# Designing a minibinder for a Spiroplasma Asp23/Gls24 protein

The target is an Asp23/Gls24 family envelope stress response protein from Spiroplasma. Its binding site combines an exposed strand edge, a neighboring helix and loops carrying charged side chains.

Target sequence: MLDQAAYDAINNAVVTVPGVISFANCSAKSEAEIKTSDITRAVEVLSTDVTSRVKVHIILINGVNIRDVVNEVQIRVKYELEKIEQFVRNYIVDIAVDDLEII

Starting minibinder, 79 residues: QRIVFVFRDPSGRIYVLEFSDDGDYIYFRFFLAEFFEPDDEEPEEDEEDERRFELLLEEMERFFVELIRRRRRRRRRRR

Predicted structure:
Amino acid sequence: MLDQAAYDAINNAVVTVPGVISFANCSAKSEAEIKTSDITRAVEVLSTDVTSRVKVHIILINGVNIRDVVNEVQIRVKYELEKIEQFVRNYIVDIAVDDLEII
Amino acid sequence: QRIVFVFRDPSGRIYVLEFSDDGDYIYFRFFLAEFFEPDDEEPEEDEEDERRFELLLEEMERFFVELIRRRRRRRRRRR
Repeated sequence: MLDQAAYDAINNAVVTVPGVISFANCSAKSEAEIKTSDITRAVEVLSTDVTSRVKVHIILINGVNIRDVVNEVQIRVKYELEKIEQFVRNYIVDIAVDDLEII
Repeated sequence: QRIVFVFRDPSGRIYVLEFSDDGDYIYFRFFLAEFFEPDDEEPEEDEEDERRFELLLEEMERFFVELIRRRRRRRRRRR
């Protein structure tokens, strides 16, 4: 469980990346549950003494270059998280794409 | 009924495609696992290796799209 400042940092990082539609609920059991605006449902956290590992679940637009979008999200999330910790805590960021929205 | 595909690109970055089917719902994820502490075994990246990996990624993305379409066809309508 992250504090609110960390969730806000992740949100700001993710919504700025072109191609990301929304967060994805990592516990979804049906298609109706996949899309979420509740970031706490989209972020999985594992922490050690000096390193936090987070996995952020997102939905992308079908047709984007998934590799490029995921790399950009990963870089921005890592930067924003480490910035709020004044670069004291290292973060390992995994990005999971749980759905593609076909428009 | 869990299948995991793991891919490493020429720069050492790891991509995972996970598929699981519990009979009611198809779970899948495509994600990049950051932060490998590779021993740099000195892979010599070249243009052909990068091209091969890009083709592999295209196949993975097509497979990912098909999994999404299959999930939509298998949604439960009622119980």

At the start, binder Phe30 and Leu32, in the third strand, form backbone hydrogen bonds with target Val97 and Ile95. The binder's helix lies against target Ile66, Arg67 and Leu100 and reaches the acidic target residues Glu31 and Asp99.

Every structure and every change in binding described here is a computational prediction, unconfirmed by measurement. Each candidate carries replacements in the binder and is compared with the running best from which it is made.

## Candidate 1

What does Val65 to Ala, in the binder's helix, do to binding?

Result: It is predicted to weaken binding. Val65 only grazes target Asn62 and Leu100, and the candidate has no reliably modelled pose, so the contacts explain little. The starting design remains the running best.

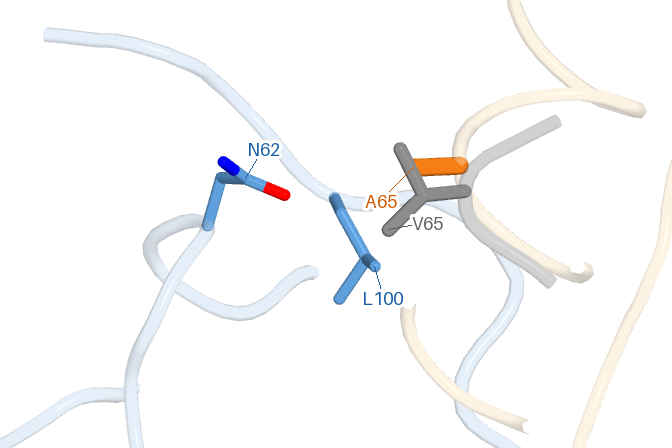
Val65 to Ala beside target Asn62 and Leu100, with the old side chain gray, the new one orange and target residues blue. Each close-up shows one of several predicted models, with close polar atoms joined by dashes; the text counts only contacts that most of the models share.

## Candidate 2

How do the helix replacements Phe53 to Trp and Arg71 to Tyr fare?

Result: The pair is computed to be unfavorable. In the running best, Phe53 rests against target Arg67 and Arg71 forms a salt bridge with target Asp99. The new contacts are uncertain, but neutral tyrosine cannot keep that bridge, which may contribute.

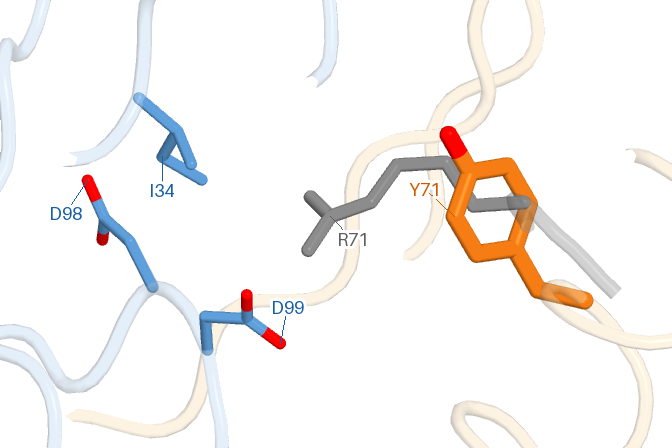
Arg71 to Tyr, with target Ile34, Asp98 and Asp99.

## Candidate 3

What follows from Glu34 to Asp in a loop, with Glu50 to Met, Glu54 to Lys and Arg75 to His in the helix?

Result: The candidate is predicted to bind more weakly, and its placement is unclear. Originally, the Glu34 backbone hydrogen-bonds to target Asp94, binder Glu50 and Glu54 pair with target Arg67, and binder Arg75 pairs with target Glu31. Losing these charge pairs and putting lysine near an arginine are plausible costs.

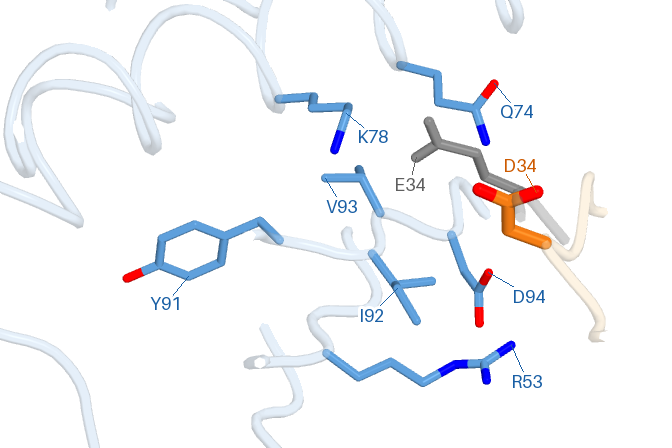
Glu34 to Asp, with target Arg53, Gln74, Lys78 and Asp94.

## Candidate 4

What is the effect of Phe28 to His and Phe31 to Gln in the third strand, Phe35 to Val in the following loop, and Glu54 to Tyr?

Result: The predicted effect is negative. Beforehand, Phe28 lies against target Asp98, Phe31 covers target Lys55 and Ala96, and Glu54 pairs with target Arg67, while Phe35 has no lasting contact. No dependable pose emerges, and no single replacement can be blamed.

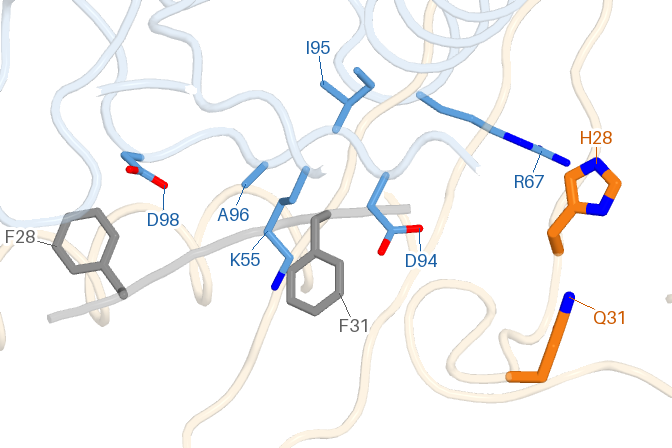
Phe31 to Gln and Phe28 to His, with target Lys55, Arg67, Ala96 and Asp98.

## Candidate 5

How does binding respond to Tyr27 to Glu and Phe28 to Tyr in the third strand, Glu34 to Tyr in the loop and Arg72 to Asn in the helix?

Result: Binding is predicted to weaken. The replacements remove the tyrosine that hydrogen-bonds to target Lys29 and the arginine that pairs with target Glu31, and alter residues touching target Asp98 and Asp94. Any of these could matter, as the new arrangement is unresolved.

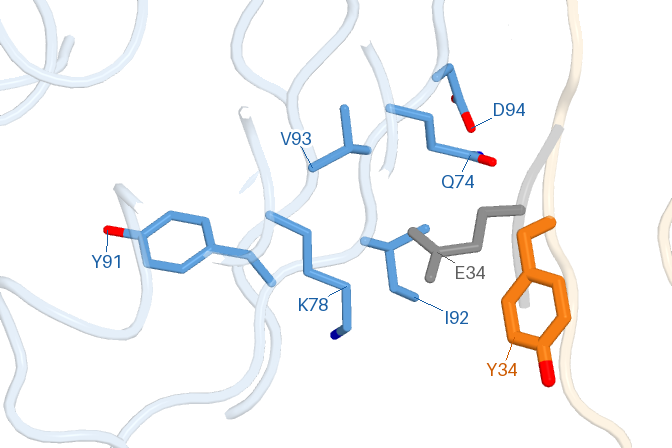
Glu34 to Tyr, with target Gln74, Lys78, Ile92 and Asp94.

## Candidate 6

What happens with Phe30 to Lys, in the third strand?

Result: The replacement is computed to be unfavorable. Phe30 sits against target Ile66 while its backbone pairs with target Val97. The candidate cannot be placed with confidence, but a charged side chain probably suits this nonpolar patch poorly.

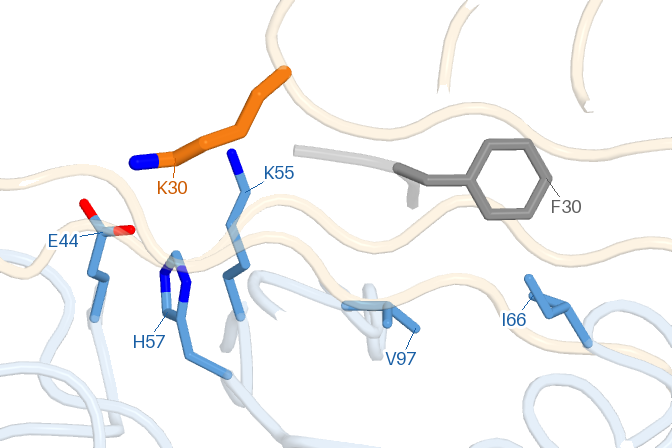
Phe30 to Lys, with target Lys55, His57, Ile66 and Val97.

## Candidate 7

How does Phe31 to Arg, one position along the strand, fare?

Result: This candidate is predicted to bind more weakly. The original ring lies over target Lys55 and Ala96. Arginine would bring a positive charge beside that lysine, so repulsion is a reasonable inference, though no reliable pose supports it.

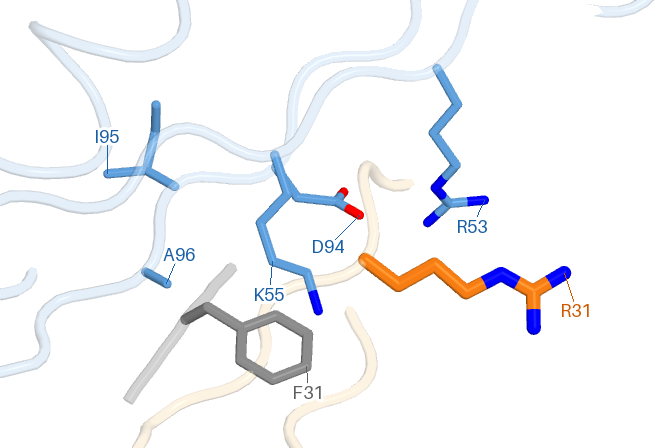
Phe31 to Arg, with target Arg53, Lys55, Asp94 and Ala96.

## Candidate 8

What do Leu57 to Met and Arg72 to Lys, both in the helix, do together?

Result: They are predicted to strengthen binding, and this becomes the running best. Met57 lies against target Arg67 as leucine does. Lys72 forms salt bridges with target Glu31 and Asp99, whereas arginine reaches only the former.

Elsewhere, binder Asp22, Tyr25 and Tyr27 gain polar contacts with target Lys29, Glu31 and the Ala28 backbone, respectively, while binder Asp9, Tyr15 and Phe53 each lose an interaction with target Arg67. A better fit around the acidic patch may explain the gain, but neither replacement is tested alone.

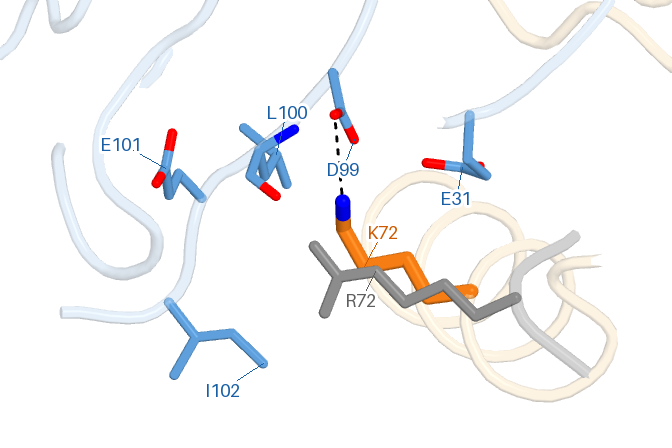
Arg72 to Lys, with target Glu31, Asp99 and Leu100.

## Candidate 9

What comes of Tyr25 to Trp and Glu34 to Gln in the loops, with Arg71 to Tyr and Lys72 to Leu in the helix?

Result: The candidate is predicted to bind far more weakly, with no trustworthy pose. In the running best, Arg71 and Lys72 both pair with target Glu31 and Asp99, so removing both charges is a likely cost. The contacts of binder Tyr25 with target Lys29 through Glu31, and of binder Glu34 with target Gln74 and Ile92, may also suffer.

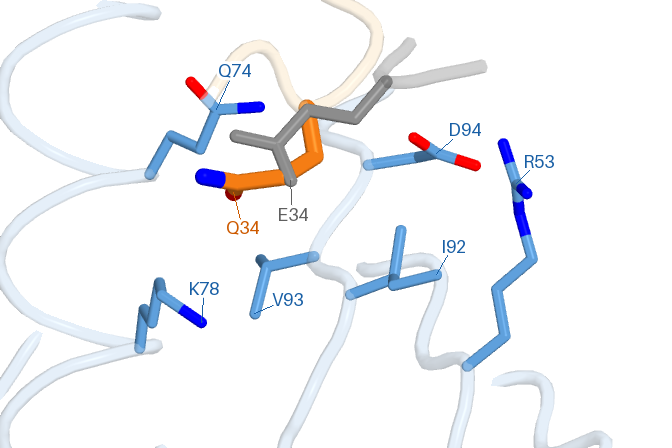
Glu34 to Gln, with target Arg53, Gln74, Ile92 and Asp94.

## Candidate 10

How do Arg29 to Tyr in the third strand, Phe35 to Glu in the loop, and Glu61 to Asp and Arg77 to Glu in the helix affect binding?

Result: Their predicted effect is negative. Arg29 engages target Cys26, His57 and Asp98, whereas Tyr29 merely brushes the surface. Asp61 touches target Ile66 but lacks glutamate's salt bridge to target Arg67. Glu77 loses a hydrogen bond to the target Lys29 backbone, and Glu35 finds no steady partner. The polar contacts gained by binder Asp22, Tyr25 and Tyr27 also vanish, suggesting a distributed loss.

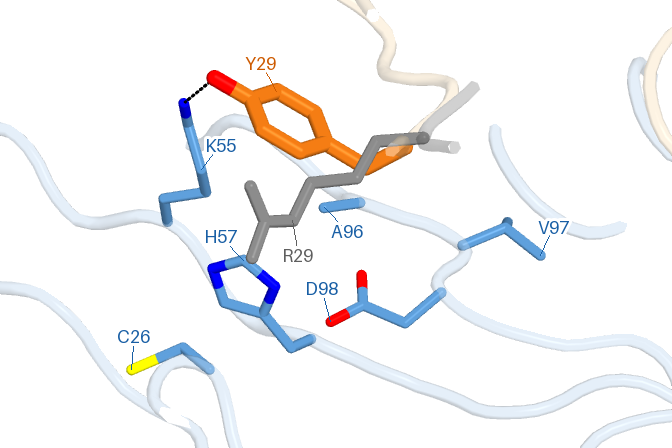
Arg29 to Tyr, with target Cys26, Lys55, His57 and Asp98.

## Candidate 11

What is the outcome of Tyr25 to Phe and Glu45 to Thr in loops, Ala33 to Arg in the third strand, and Val65 to Ala in the helix?

Result: The set is computed to be favorable, and all four carry forward. Phe25 gives up a hydrogen bond to target Glu31 but lies more broadly across target Lys29, Ser30, Glu31 and Ile34. Arg33 meets target Asp94 more fully than alanine does, despite nearing the like charge of target Arg53. Position 45 remains out of contact.

Binder Glu61 gains packing and a hydrogen bond with target Ile66, while binder Arg71 loses its bond to the target Asp98 backbone. Ala65 has less contact with target Leu100 than valine and is unfavorable alone in candidate 1, so its companions or the changed background may compensate.

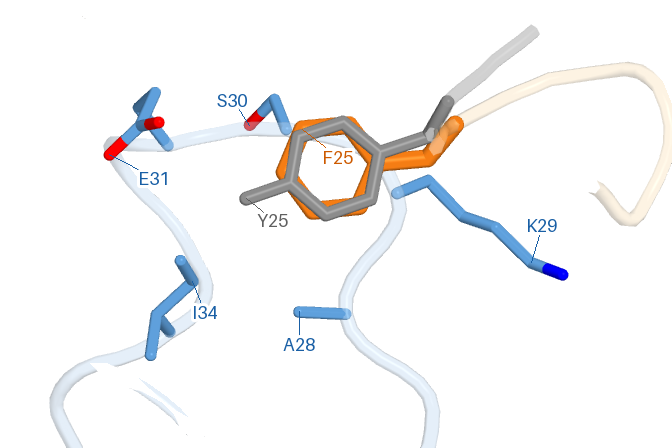
Tyr25 to Phe, with target Lys29, Ser30, Glu31 and Ile34.

## Candidate 12

What does Glu48 to Arg, early in the helix, do?

Result: It is predicted to weaken binding greatly. Glu48 has no persistent target contact and the candidate's placement is uncertain, so the contacts do not explain this loss.

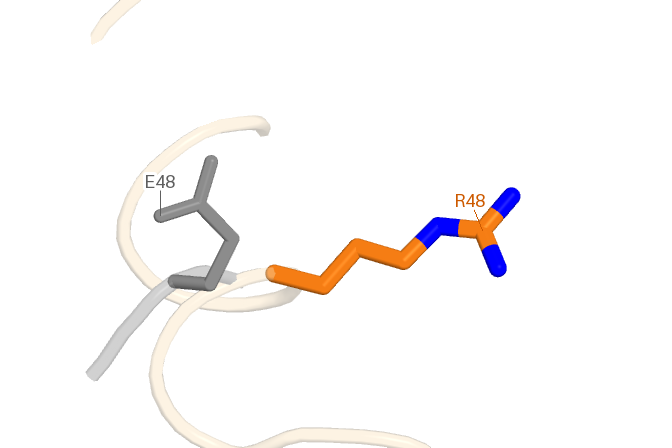
Glu48 to Arg, with no target residue near enough to draw.

## Candidate 13

How does the binder fare with Asp24 to Asn in a loop, plus Phe31 to Ile, Glu34 to Arg and Glu54 to Gln?

Result: The predicted effect is strongly negative, and no clear pose emerges. In the running best, Glu34 hydrogen-bonds to target Gln74 and pairs with target Lys78, so reversing its charge may be costly. The candidate also gives up Glu54's salt bridge to target Arg67 and the ring over target Lys55 and Ala96. Binder Asp24 only skims target Lys29.

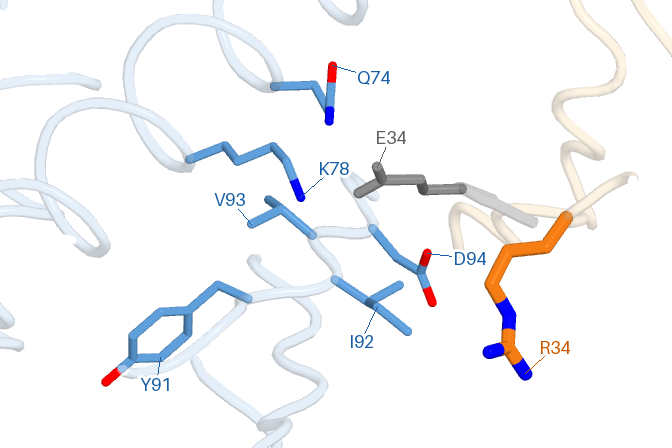
Glu34 to Arg, with target Gln74, Lys78, Ile92 and Asp94.

## Candidate 14

What happens when Phe25 to Tyr accompanies Leu32 to Arg, Glu34 to Arg and Phe35 to Tyr around the third strand's end?

Result: Binding is predicted to be far weaker. Leu32 nestles against target Val70, Asn71 and Gln74, and Glu34 pairs with target Lys78. Although the new geometry is unknown, arginines here could disrupt both packing and charge pairing. The tyrosines' share cannot be separated out.

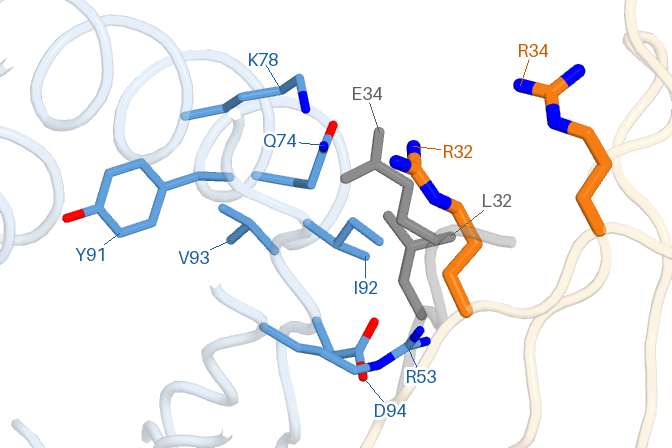
Glu34 to Arg and Leu32 to Arg, with target Arg53, Gln74, Lys78 and Asp94.

## Candidate 15

What is the effect of shortening two helix side chains, Glu54 to Asp and Ile68 to Val?

Result: The pair is computed to be unfavorable. Asp54 keeps the salt bridge to target Arg67, and Val68, like isoleucine, makes only glancing contact around target Asp99 and Leu100. Binder Glu34 loses a backbone hydrogen bond to target Arg53, but the local contacts offer little explanation.

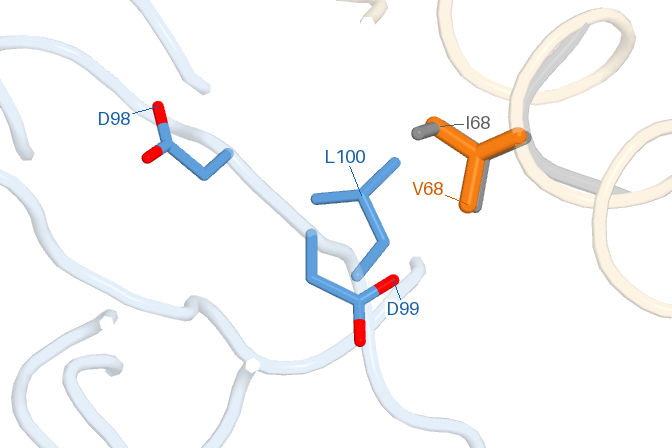
Ile68 to Val, with target Asp98, Asp99 and Leu100.

## Candidate 16

How does Phe31 to Gln, in the third strand, fare alone?

Result: The candidate is predicted to bind more tightly and becomes the running best. Gln31 keeps the contact with target Ala96 and hydrogen-bonds to target Lys55, which phenylalanine simply lies against. A neutral hydrogen-bond acceptor appears to suit this lysine better than a ring or a positive charge. The same replacement occurs in candidate 4, showing how a group's outcome can mislead about one member.

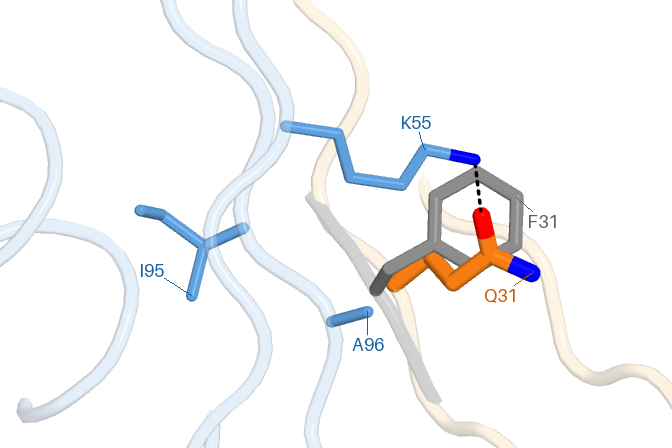
Phe31 to Gln, with target Lys55, Ile95 and Ala96.

## Candidate 17

What follows from Phe53 to Leu, in the helix?

Result: The replacement is computed to be highly unfavorable. Phe53 now has only faint contact with target Arg67, too little to explain the loss, and the candidate has no dependable pose. The ring might instead support the binder's own fold.

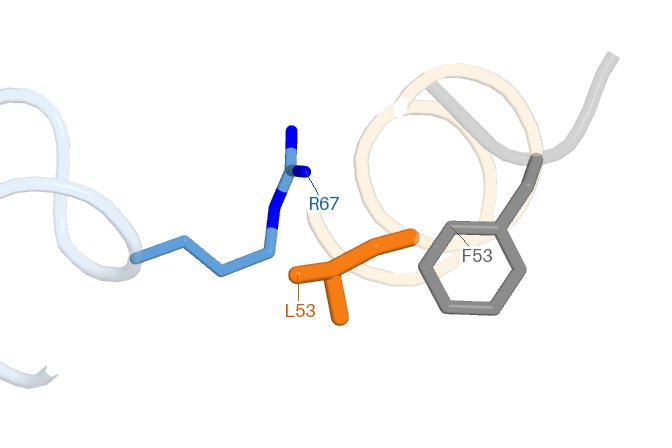
Phe53 to Leu, with target Arg67.

## Candidate 18

What do Pro43 to Glu in a loop and Ile68 to Val in the helix do?

Result: They are predicted to weaken binding sharply, leaving the pose unresolved. Pro43 has no steady target contact and Ile68 lightly touches target Asp98 through Leu100, so contacts give no clear cause. Losing proline's rigidity may unsettle the loop.

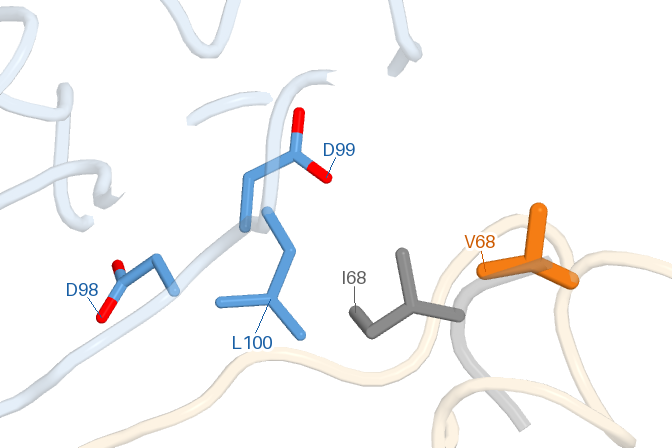
Ile68 to Val, beside target Asp98, Asp99 and Leu100.

## Candidate 19

How does binding respond to Arg29 to Ser, in the third strand?

Result: The predicted effect is roughly neutral, and the running best keeps Arg29. Serine trades arginine's contacts with target Cys26 and His57 and its salt bridge to target Asp98 for a hydrogen bond to that aspartate. Binder Tyr27 shifts a hydrogen bond from target Ala28 to Asp98, binder Phe25 reaches target Ala28, and binder Arg33 is no longer close to target Arg53. These adjustments may offset the loss.

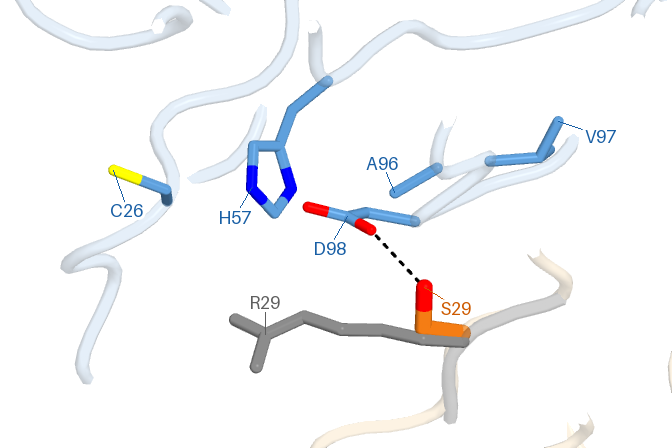
Arg29 to Ser, with target Cys26, His57 and Asp98.

## The overall best design

Candidate 16 is the overall best and is predicted to bind far more tightly than the start. It carries Tyr25 to Phe, Phe31 to Gln, Ala33 to Arg, Glu45 to Thr, Leu57 to Met, Val65 to Ala and Arg72 to Lys.

Final sequence: QRIVFVFRDPSGRIYVLEFSDDGDFIYFRFQLREFFEPDDEEPETDEEDERRFELLMEEMERFFAELIRRRKRRRRRRR

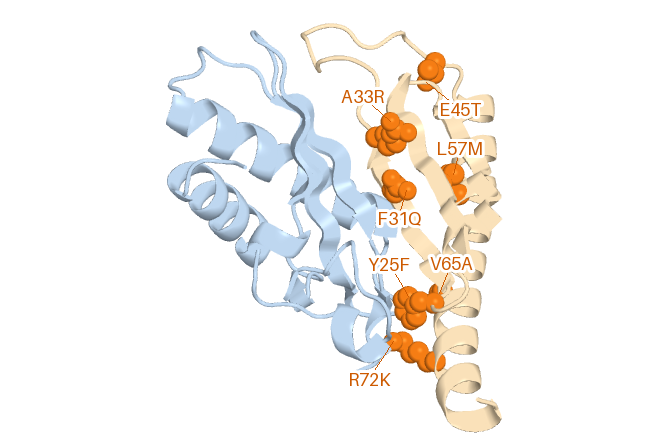
The whole final complex, with the target pale blue, the binder pale orange and side chains that differ from the start as orange spheres.

## What this target wants from a binder

The predictions favor a binder strand paired with target Ile95 and Val97, with nonpolar Phe30 and Leu32 against the target's helix and a neutral acceptor, Gln31, facing target Lys55. Binder Phe25 and Phe64 add packing around target Ile34 and Ile66, respectively. Binder position 29 accepts arginine or serine, both of which engage target Asp98.

Around this core, the predictions favor complementary charges: binder Arg71 and Lys72 for target Glu31 and Asp99, binder Glu54 and Glu61 for target Arg67, and binder Glu34 near target Gln74 and Lys78. Most of that evidence comes from grouped replacements.

They disfavor positive side chains at binder positions 30 and 31, and probably at 32 and 34. They also favor keeping binder Glu48, Phe53 and possibly Pro43, so a residue with little target contact is not necessarily free to change.